# Shaping an antibody against the glucitol operon activator protein

A glutamine in a loop of the Escherichia coli glucitol operon activator protein lay where the two chains of an antibody Fv met this target, and it formed hydrogen bonds with both.

Target sequence: MVSALITVAVIAWCAQLALGGWQISRFNRAFDTLCQQGRVGVGRSSGRFKPRVVVAIALDDQQRIVDTLFMKGLTVFARPQKIPAITGMHAGDLQPDVIFPHDPLSQNALSLALKLKRG

Starting design: VH: QVQLVESGGGVVRPGRSLRLSCAASGFTFRLFGMNWVRQAPGKGLEWVAYISAGTGKKYYRDSVKGRFTISRDDSKNTLYLQMNSLRTEDTAVYYCAREGIEISSSGGISEVMDVWGLGTTVTVSS VL: DIVMTQSPLSLSVTPGEPASISCRSSQSLVNDYGNNRLDWYLQKPGHSPQLLIYLASERFSGVPDRFSGSGSGTEYTLKISRVEAEDVGVYYCMQNLEFPFTFGQGTKLEIK

Modelled complex:
């Protein structure tokens, strides 16, 4: 009984560590793919007691978005996603409050990603 | 006031053409993908076509491919549907619908048809 | 093309009572990111459609909390906990996993 409970606890702890590592690896692979396509601006947004948001955009020589990366999550199960609706747009034309009308953290993250590209 | 207003519907014979317009106001039109969705009399909704904002990529249902052309003029805030070689089965109310972005509490992204027009009626009859 | 099948096609409900509408897809609606690409729309009599639920379970802005969505894979359900007179209309599920986007046949909700 006691050894079985200890074994289950060790398995659960190892699974938690592996899931965290797997999430970081998935993000790094997606980000590396993004960086191969052009100049990348990154914005990160968080608030007190709010989930973290990361927005990355890859730009071509004409300042058009060729690829995107989005992640918002409170857990290790959050997955990096694309934002196909803004692909092909000129970075200078984007309006974060119009793109993400109901998610202020995503608005802030996109705004920061756009500022880093100008600087 | 976010608004979509369709126009250009009418009664035509099979084989003829019509061009539908969808006038957008109250939002930055060039930042949104756009859809056409139709509804035959007494029937359900049927997606027809989509055009993306940035790249202008176009997608059609198979039954209209080659006959209909979706297009947009961002300077006039107007979406178009050019309908050629019309058939009786194309008889419907045609709606334009805006593609908005929503993000769930769990972080999922969805493109949704968040704003719909009033509809314009196309009747194809001999 | 992904076929969307709704059940029932017509539903008559006493005000204040619950209602449940099923939607079945011919293939899984789960995308590469684990999201269920299933939306619910309501078309009230004489009106254009309006969005109710996105990603199978998320209420759109302004939608009353008596509406709830659930399901995954190929099976989805829209529930109304207490039907009101304003809920009359035709409910459609729609998949937006892949083009062409496809709707269910619609479920007409009426008040007894």
């Amino acid at each position: 009984m006691v050894s079985a409970l200890i074994t289950v606890a060790v398995i659960a702890w190892c699974a938690q560590l592996a899931l965290g590592g797997w999430q970081i690896s998935r993000f790094n692979r997606a980000f590396d793919t993004l960086c191969q396509q052009g100049r990348v601006g990154v914005g990160r947004s968080s608030g007190r007691f709010k989930p973290r948001v990361v927005v990355a955009i890859a730009l071509d020589d004409q300042q058009r978005i060729v690829d995107t990366l989005f992640m918002k999550g409170l857990t290790v199960f959050a997955r990096p996603q694309k934002i196909p609706a803004i692909t092909g747009m000129h970075a200078g034309d984007l309006q974060p409050d119009v793109i993400f009308p109901h998610d202020p953290l995503s608005q802030n993250a996109l705004s920061l990603a756009l500022k880093l590209k100008r600087g | 006031q976010v608004q979509l207003v369709e126009s250009g519907g009418g009664v035509v014979r099979p084989g003829r053409s019509l061009r539908l317009s969808c006038a957008a106001s109250g939002f930055t039109f060039r930042l949104f993908g756009m859809n056409w969705v139709r509804q035959a009399p007494g029937k359900g909704l049927e997606w027809v076509a989509y055009i993306s904002a940035g790249t202008g990529k176009k997608y059609y249902r198979d039954s209209v491919k080659g006959r209909f052309t979706i297009s947009r003029d961002d300077s006039k805030n107007t979406l178009y549907l050019q309908m050629n070689s019309l058939r009786t089965e194309d008889t419907a109310v045609y709606y334009c619908a805006r593609e908005g972005i929503e993000i769930s509490s769990s972080g999922g992204i969805s493109e949704v048809m968040d704003v719909w027009g009033l509809g314009t009626t196309v009747t194809v009859s001999s | 093309d992904i076929v969307m099948t709704q059940s029932p096609l017509s539903l008559s409900v006493t005000p204040g009572e619950p209602a449940s509408i099923s939607c079945r897809s011919s293939q899984s609606l789960v995308n590469d990111y684990g999201n269920n690409r299933l939306d619910w729309y309501l078309q009230k009599p004489g009106h254009s459609p309006q969005l109710l639920i996105y990603l199978a379970s998320e209420r759109f802005s302004g939608v009353p909390d008596r509406f709830s969505g659930s399901g995954s894979g190929t099976e989805y359900t829209l529930k109304i906990s207490r039907v009101e007179a304003e809920d009359v209309g035709v409910y459609y599920c729609m998949q937006n996993l892949e083009f062409p986007f496809t709707f269910g046949q619609g479920t007409k909700l009426e008040i007894k």

All structures and effects were computed by modelling and comparing interfaces, and none was measured. Numbering runs sequentially along each chain.

That glutamine, target Q81, met heavy-chain G107 and I109 and light-chain Y33 and N35. Nearby, the antibody's CDR-H3 loop covered target F70 and F100, while CDR-H1 rested against target V98.

## Mutant 1

The predicted outcome of heavy-chain K57Q and I109L with light-chain L97V was no real change in binding. In CDR-H3, leucine kept the contact with target F70 and the backbone hydrogen bond to Q81, while its packing shifted from Q81 to I83. The other two positions had no steady target contact before or after. The starting design remained the running best.

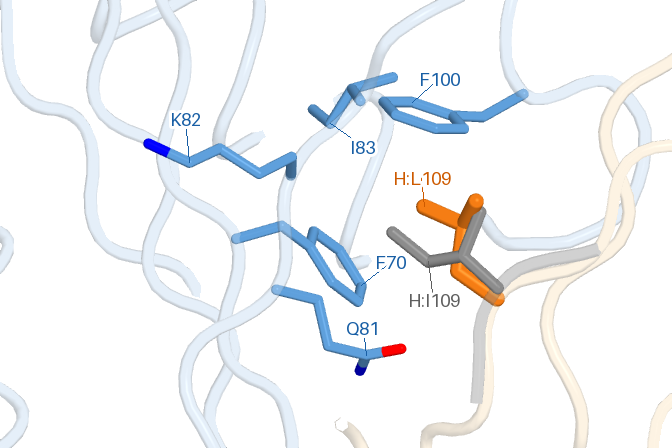
Heavy-chain I109L is shown with target F70, Q81 and I83, with the old side chain gray, the new one orange and target residues blue. Throughout, dashed lines are the polar contacts of just the one model drawn; only those that persist from model to model count as bonds in the text.

## Mutant 2

When heavy-chain G54T and light-chain Y33Q and N35A were introduced, predicted binding weakened greatly. In CDR-L1, the tyrosine had lain against target P80 and Q81, and the asparagine had hydrogen-bonded to Q81. The CDR-H2 glycine had only grazed the target. The mutant could not be placed reliably, so the loss of the ring and amide around Q81 was only a plausible cause.

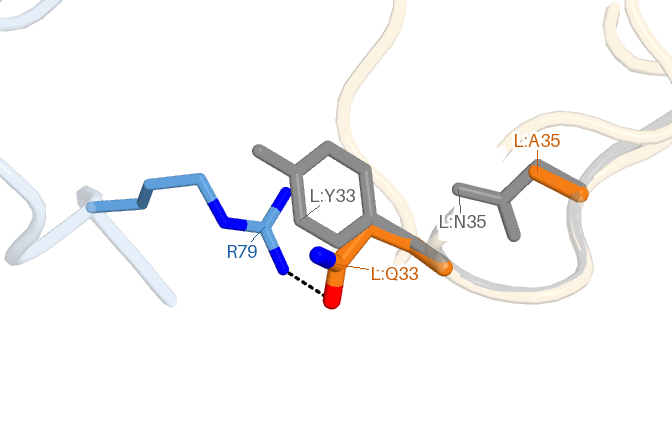
Light-chain Y33Q and N35A are shown with target R79, the old binder overlaid on the new pose.

## Mutant 3

The model suggested that heavy-chain G108Q with light-chain D32Q left affinity far lower than before. The glycine had brushed target Q81, and the aspartate had shared a backbone hydrogen bond with target R79. No dependable pose emerged. Glycine permits backbone shapes that other residues resist, so replacing it may have distorted CDR-H3.

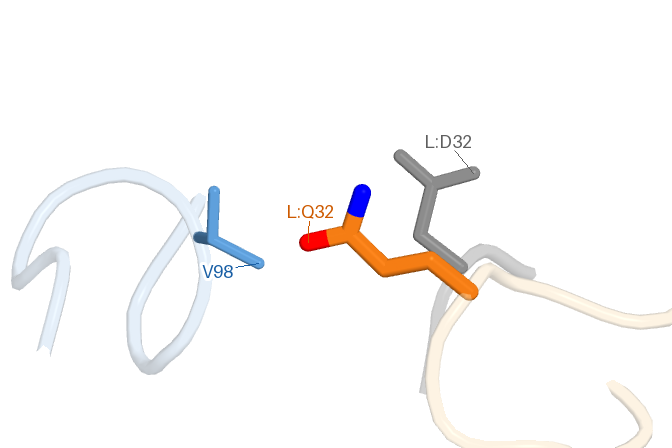
Light-chain D32Q is shown with target V98, the old binder overlaid on the new pose.

## Mutant 4

Under heavy-chain F32V and light-chain Y33Q, the modelled interface became much weaker. The phenylalanine had covered target V98, and the tyrosine target P80 and Q81. Removing both rings may have cost packing in separate parts of the site, but the new pose was too uncertain to confirm this.

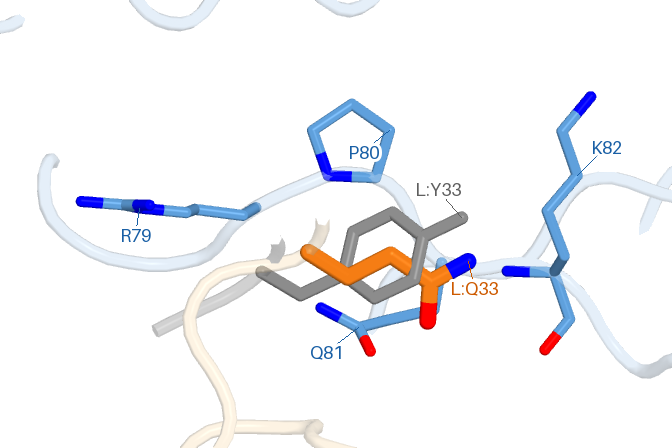
Light-chain Y33Q is shown with target R79, P80, Q81 and K82.

## Mutant 5

Once heavy-chain T28P and I103V were made, the running best was outperformed in predicted binding. In CDR-H1, threonine had skimmed target Q95, whereas proline rested on target V98. In CDR-H3, the smaller valine kept target F70, F100 and D103 and added K72. Heavy-chain L31 also reached target D93. A stiffer CDR-H1 or a closer CDR-H3 fit could have contributed, and both changes were carried forward.

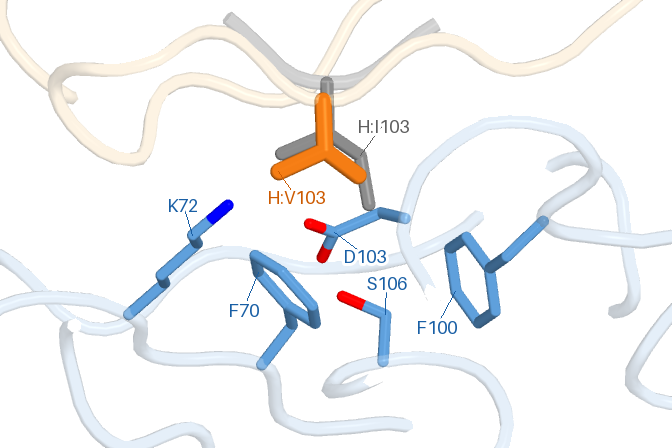
Heavy-chain I103V is shown with target F70, K72, F100 and D103.

## Mutant 6

Next came heavy-chain T55H and I109F, which sharply worsened predicted binding. Histidine pressed against target G88, which threonine had only brushed. Phenylalanine kept target F70 and I83 and reached F100, but lost both the packing and the backbone hydrogen bond with Q81. The ring may have been too bulky to let the loop sit against that glutamine.

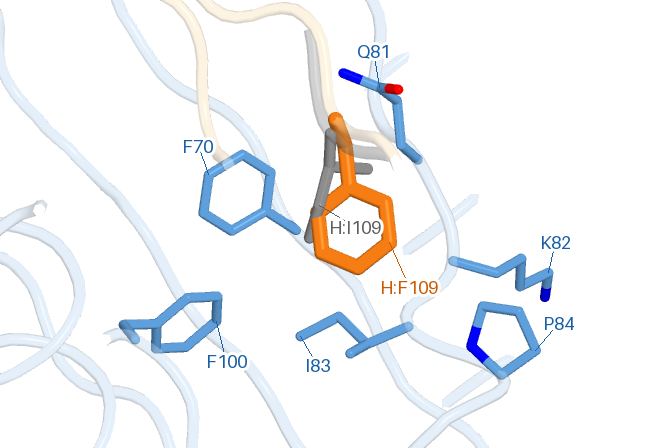
Heavy-chain I109F is shown with target F70, Q81, I83 and F100.

## Mutant 7

The computed outcome of heavy-chain E111F with light-chain D32Y was a slight loss of binding. Phenylalanine covered target I83, P84 and A85, where glutamate had made little contact. Tyrosine kept the backbone hydrogen bond to target R79 and added packing there. CDR-H2 gained contacts with target R64 and T87, while light-chain F60 left target H102. The contacts, mostly gains, did not readily explain the result.

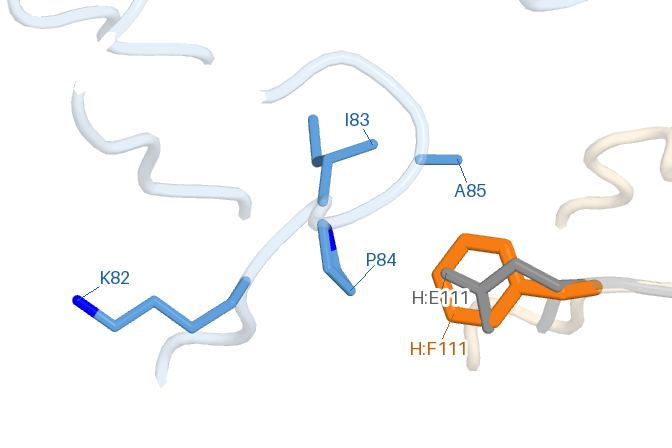
Heavy-chain E111F is shown with target I83, P84 and A85.

## Mutant 8

When heavy-chain G107W and light-chain Y33D were introduced, predicted binding weakened. Both original residues had engaged target Q81. The antibody now took a different pose, with tryptophan against target residues including I24, F27 and M71, and aspartate just reaching target R44. Added bulk in CDR-H3, the missing tyrosine or both probably disfavored the original arrangement.

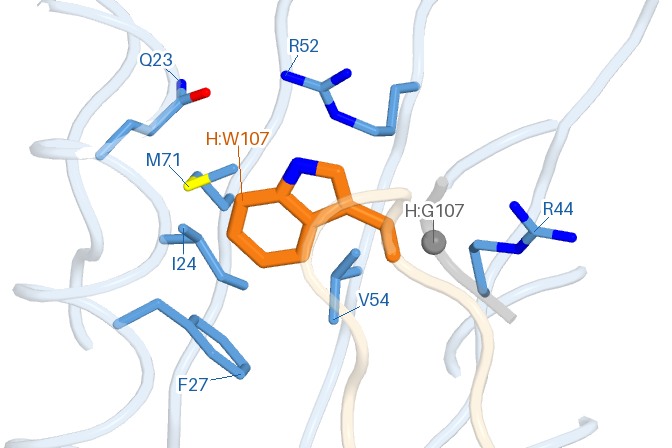
Heavy-chain G107W is shown with target I24, F27, R44 and M71, the old binder overlaid on the new pose.

## Mutant 9

The model suggested that heavy-chain P28T and I109L left affinity about where it was. The restored threonine gave up target V98, and leucine kept the backbone hydrogen bond to target Q81 without packing there. Contacts with target T87 and P84 appeared elsewhere as others with D93 and H102 disappeared, perhaps balancing out. The running best kept its proline.

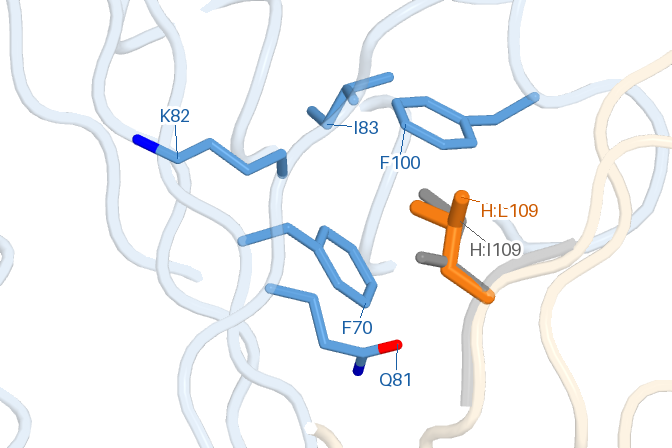
Heavy-chain I109L is shown with target F70, Q81 and I83.

## Mutant 10

Under heavy-chain G107Q and light-chain D32Y, the modelled interface became weaker. The two positions kept their backbone hydrogen bonds, to target Q81 and R79 respectively, and packing grew around target R79, P84 and I99. However, light-chain N35 lost its hydrogen bond to Q81, which may have outweighed those additions.

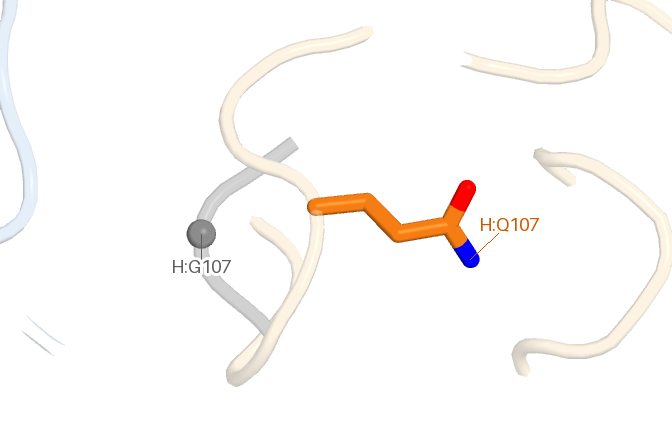
Heavy-chain G107Q is shown with the old binder overlaid on the new pose and no target residue near enough to draw.

## Mutant 11

Once heavy-chain G54H and light-chain D32Q and Y33W were made, the running best remained the better predicted binder. Histidine hydrogen-bonded to the backbone of target T87, which glycine had only grazed. Tryptophan bonded to the backbone of target P80 and lay against Q81 and K82, but glutamine lost the bond to target R79. The contacts alone did not account for the decline, though the larger residues may have strained the fit.

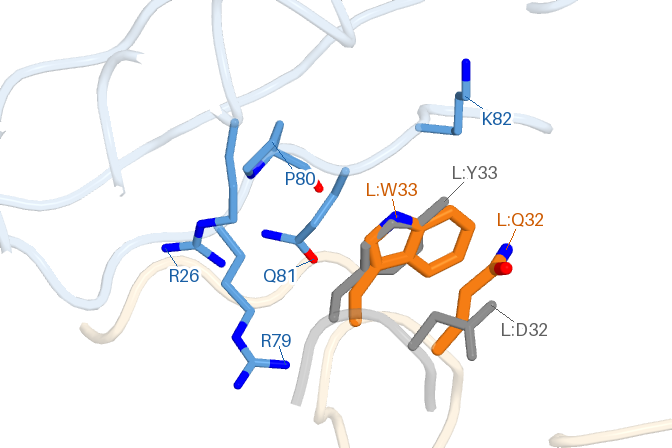
Light-chain Y33W and D32Q are shown with target R79, P80, Q81 and K82.

## Mutant 12

Next came heavy-chain R30S, S104G and I109L, which left predicted binding essentially alone. The first two positions touched the target only lightly before and after, and leucine preserved contact with target F70 and I83 and the bond to Q81. Heavy-chain L31 left target M89, and light-chain F60 left target H102, at no evident net cost. Nothing was carried forward.

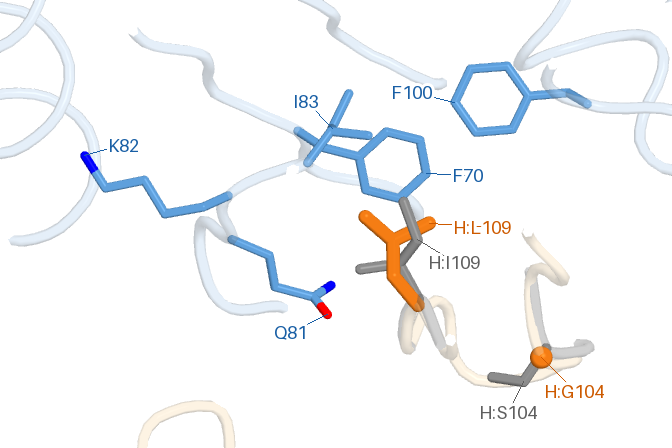
Heavy-chain I109L and S104G are shown with target F70, Q81 and I83.

## Mutant 13

The predicted outcome of heavy-chain S52A with light-chain D32E was a slight gain in binding. Neither serine nor alanine held a steady target contact, although nearby heavy-chain T55 settled against target T87. Glutamate kept the negative charge near target R79 but lost the backbone hydrogen bond. A small adjustment of CDR-H2 may have helped. Both changes joined the running best.

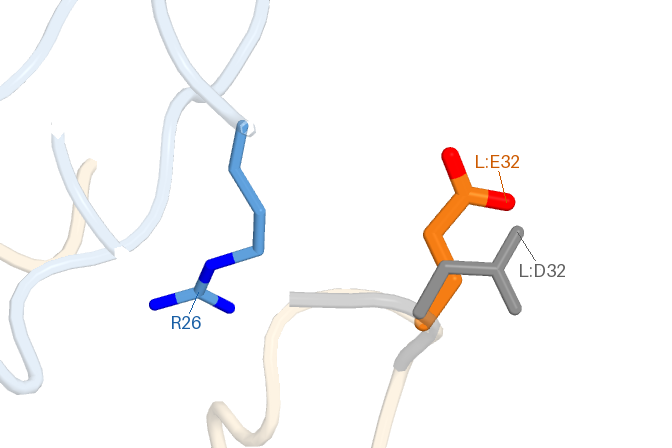
Light-chain D32E is shown with target R26.

## Mutant 14

When heavy-chain R30S, K57E and I109L were introduced, predicted binding fell steeply, and no trustworthy pose was found. The arginine had lain near target D93 and Q95, the lysine had made no steady contact, and the isoleucine had engaged target F70 and Q81. Leucine had been tolerated earlier, which cast suspicion on the shift toward negative charge, but the old contacts offered no clear explanation.

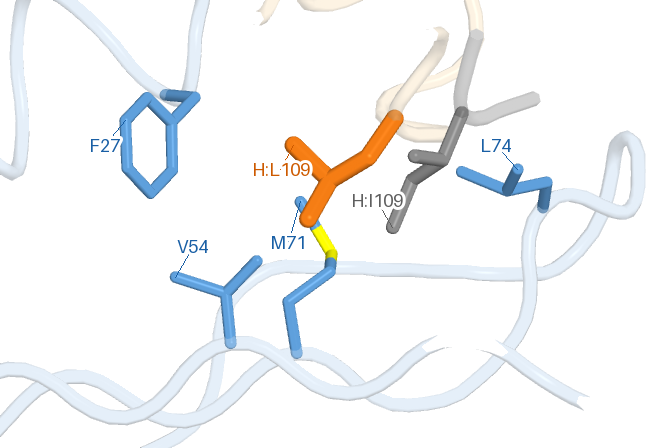
Heavy-chain I109L is shown with target F27, V54, M71 and L74, the old binder overlaid on the new pose.

## Mutant 15

The model suggested that heavy-chain F32H and G33A left affinity about where it was. Histidine lay against target V98 as phenylalanine had, so a smaller, more polar ring apparently sufficed. Alanine, like glycine, made no steady contact. Light-chain Y33 gained a backbone hydrogen bond to target R79, while some packing with target D93 and H102 was lost. The running best stood.

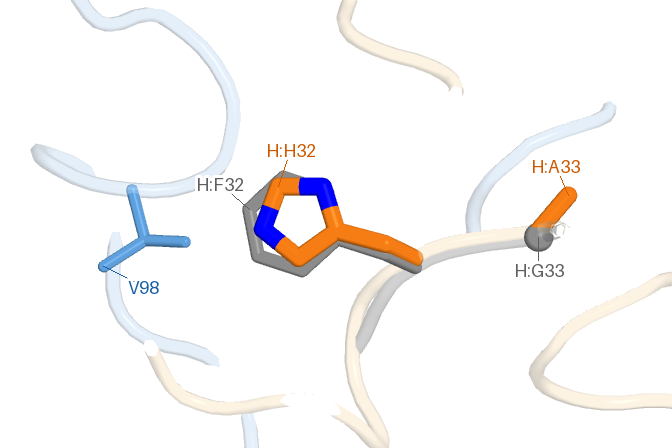
Heavy-chain F32H and G33A are shown with target V98.

## Mutant 16

Under heavy-chain I109L and light-chain F101Y, the modelled interface became neither stronger nor weaker. Leucine added target I83 to the existing F70 and Q81 contacts, and neither ring in CDR-L3 engaged the target steadily. CDR-H1 gained packing with target D93 and I99 without evident benefit, and neither change was kept.

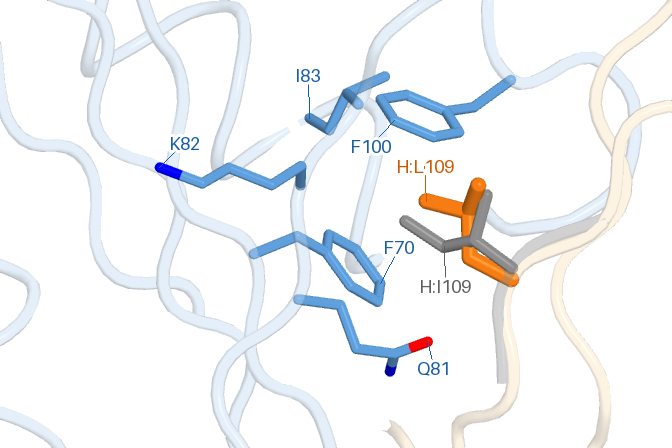
Heavy-chain I109L is shown with target F70, Q81 and I83.

## Mutant 17

Once heavy-chain F32H, S104G and I109L were made, the running best was surpassed in predicted binding. Histidine retained target V98, glycine gave up a faint contact with target K72, and leucine added target I83 while keeping F70 and the Q81 bond. Each change had appeared in a neutral mutant, so the benefit probably depended on their combination or background. Glycine may have let CDR-H3 relax around the leucine. All three were carried forward.

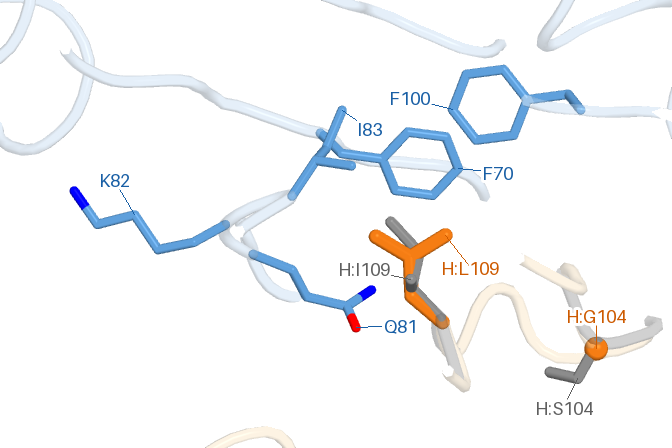
Heavy-chain I109L and S104G are shown with target F70, Q81 and I83.

## Mutant 18

Next came heavy-chain R30S and K57E, which left predicted binding much the same. Serine lost the salt bridge that arginine now made with target D93, position 57 still had no steady contact, and light-chain Y33 slipped off target P80. Neither change was kept. All the changes of mutant 14 were present here without the collapse, suggesting that heavy-chain H32, G104 or both made them tolerable.

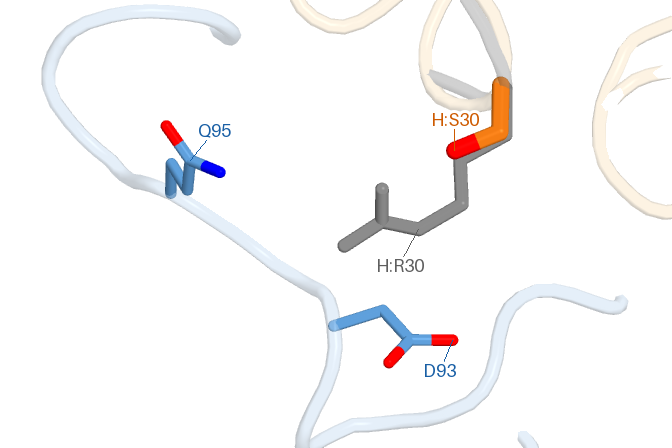
Heavy-chain R30S is shown with target D93 and Q95.

## The final design and what the target favored

Mutant 17 was the overall best. It carried heavy-chain T28P, F32H, S52A, I103V, S104G and I109L with light-chain D32E. Its predicted binding was far better than that of the starting design, with moderate confidence in the modelled interface.

Final design: VH: QVQLVESGGGVVRPGRSLRLSCAASGFPFRLHGMNWVRQAPGKGLEWVAYIAAGTGKKYYRDSVKGRFTISRDDSKNTLYLQMNSLRTEDTAVYYCAREGIEVGSSGGLSEVMDVWGLGTTVTVSS VL: DIVMTQSPLSLSVTPGEPASISCRSSQSLVNEYGNNRLDWYLQKPGHSPQLLIYLASERFSGVPDRFSGSGSGTEYTLKISRVEAEDVGVYYCMQNLEFPFTFGQGTKLEIK

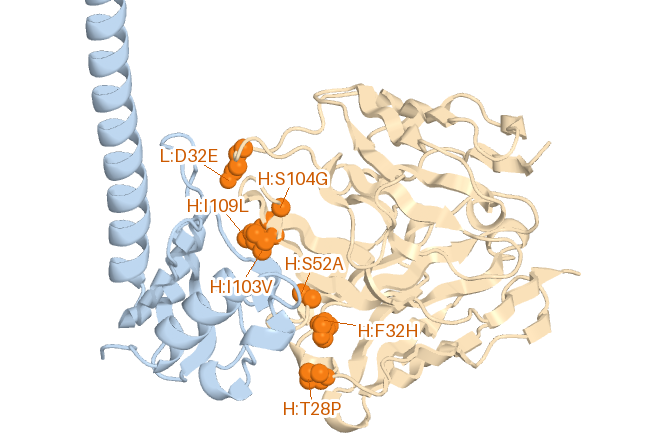
The whole final complex is shown with the target pale blue, the binder pale orange and side chains that differ from the start as orange spheres.

The predictions favored a binder that held target Q81 from both chains, through backbone hydrogen bonds at heavy-chain 107 and 109, an amide at light-chain 35 and a tyrosine at light-chain 33. They favored aliphatic side chains of moderate size at heavy-chain 101, 103 and 109 over the hydrophobic patch of target F70, I83 and F100. Around target V98, the preferred design placed proline, leucine and a ring at heavy-chain 28, 31 and 32. It also kept an acidic light-chain residue 32 near target R79, and heavy-chain E102 bonded to target H102. The salt bridge to target D93 appeared dispensable.

The predictions disfavored mutants that enlarged heavy-chain G54, G107 or G108, replaced light-chain Y33, or put phenylalanine at heavy-chain 109, although none of these changes was tested alone. Overall, they favored small adjustments that preserved the hydrogen bonds to target Q81 over bulky side chains that merely added contact.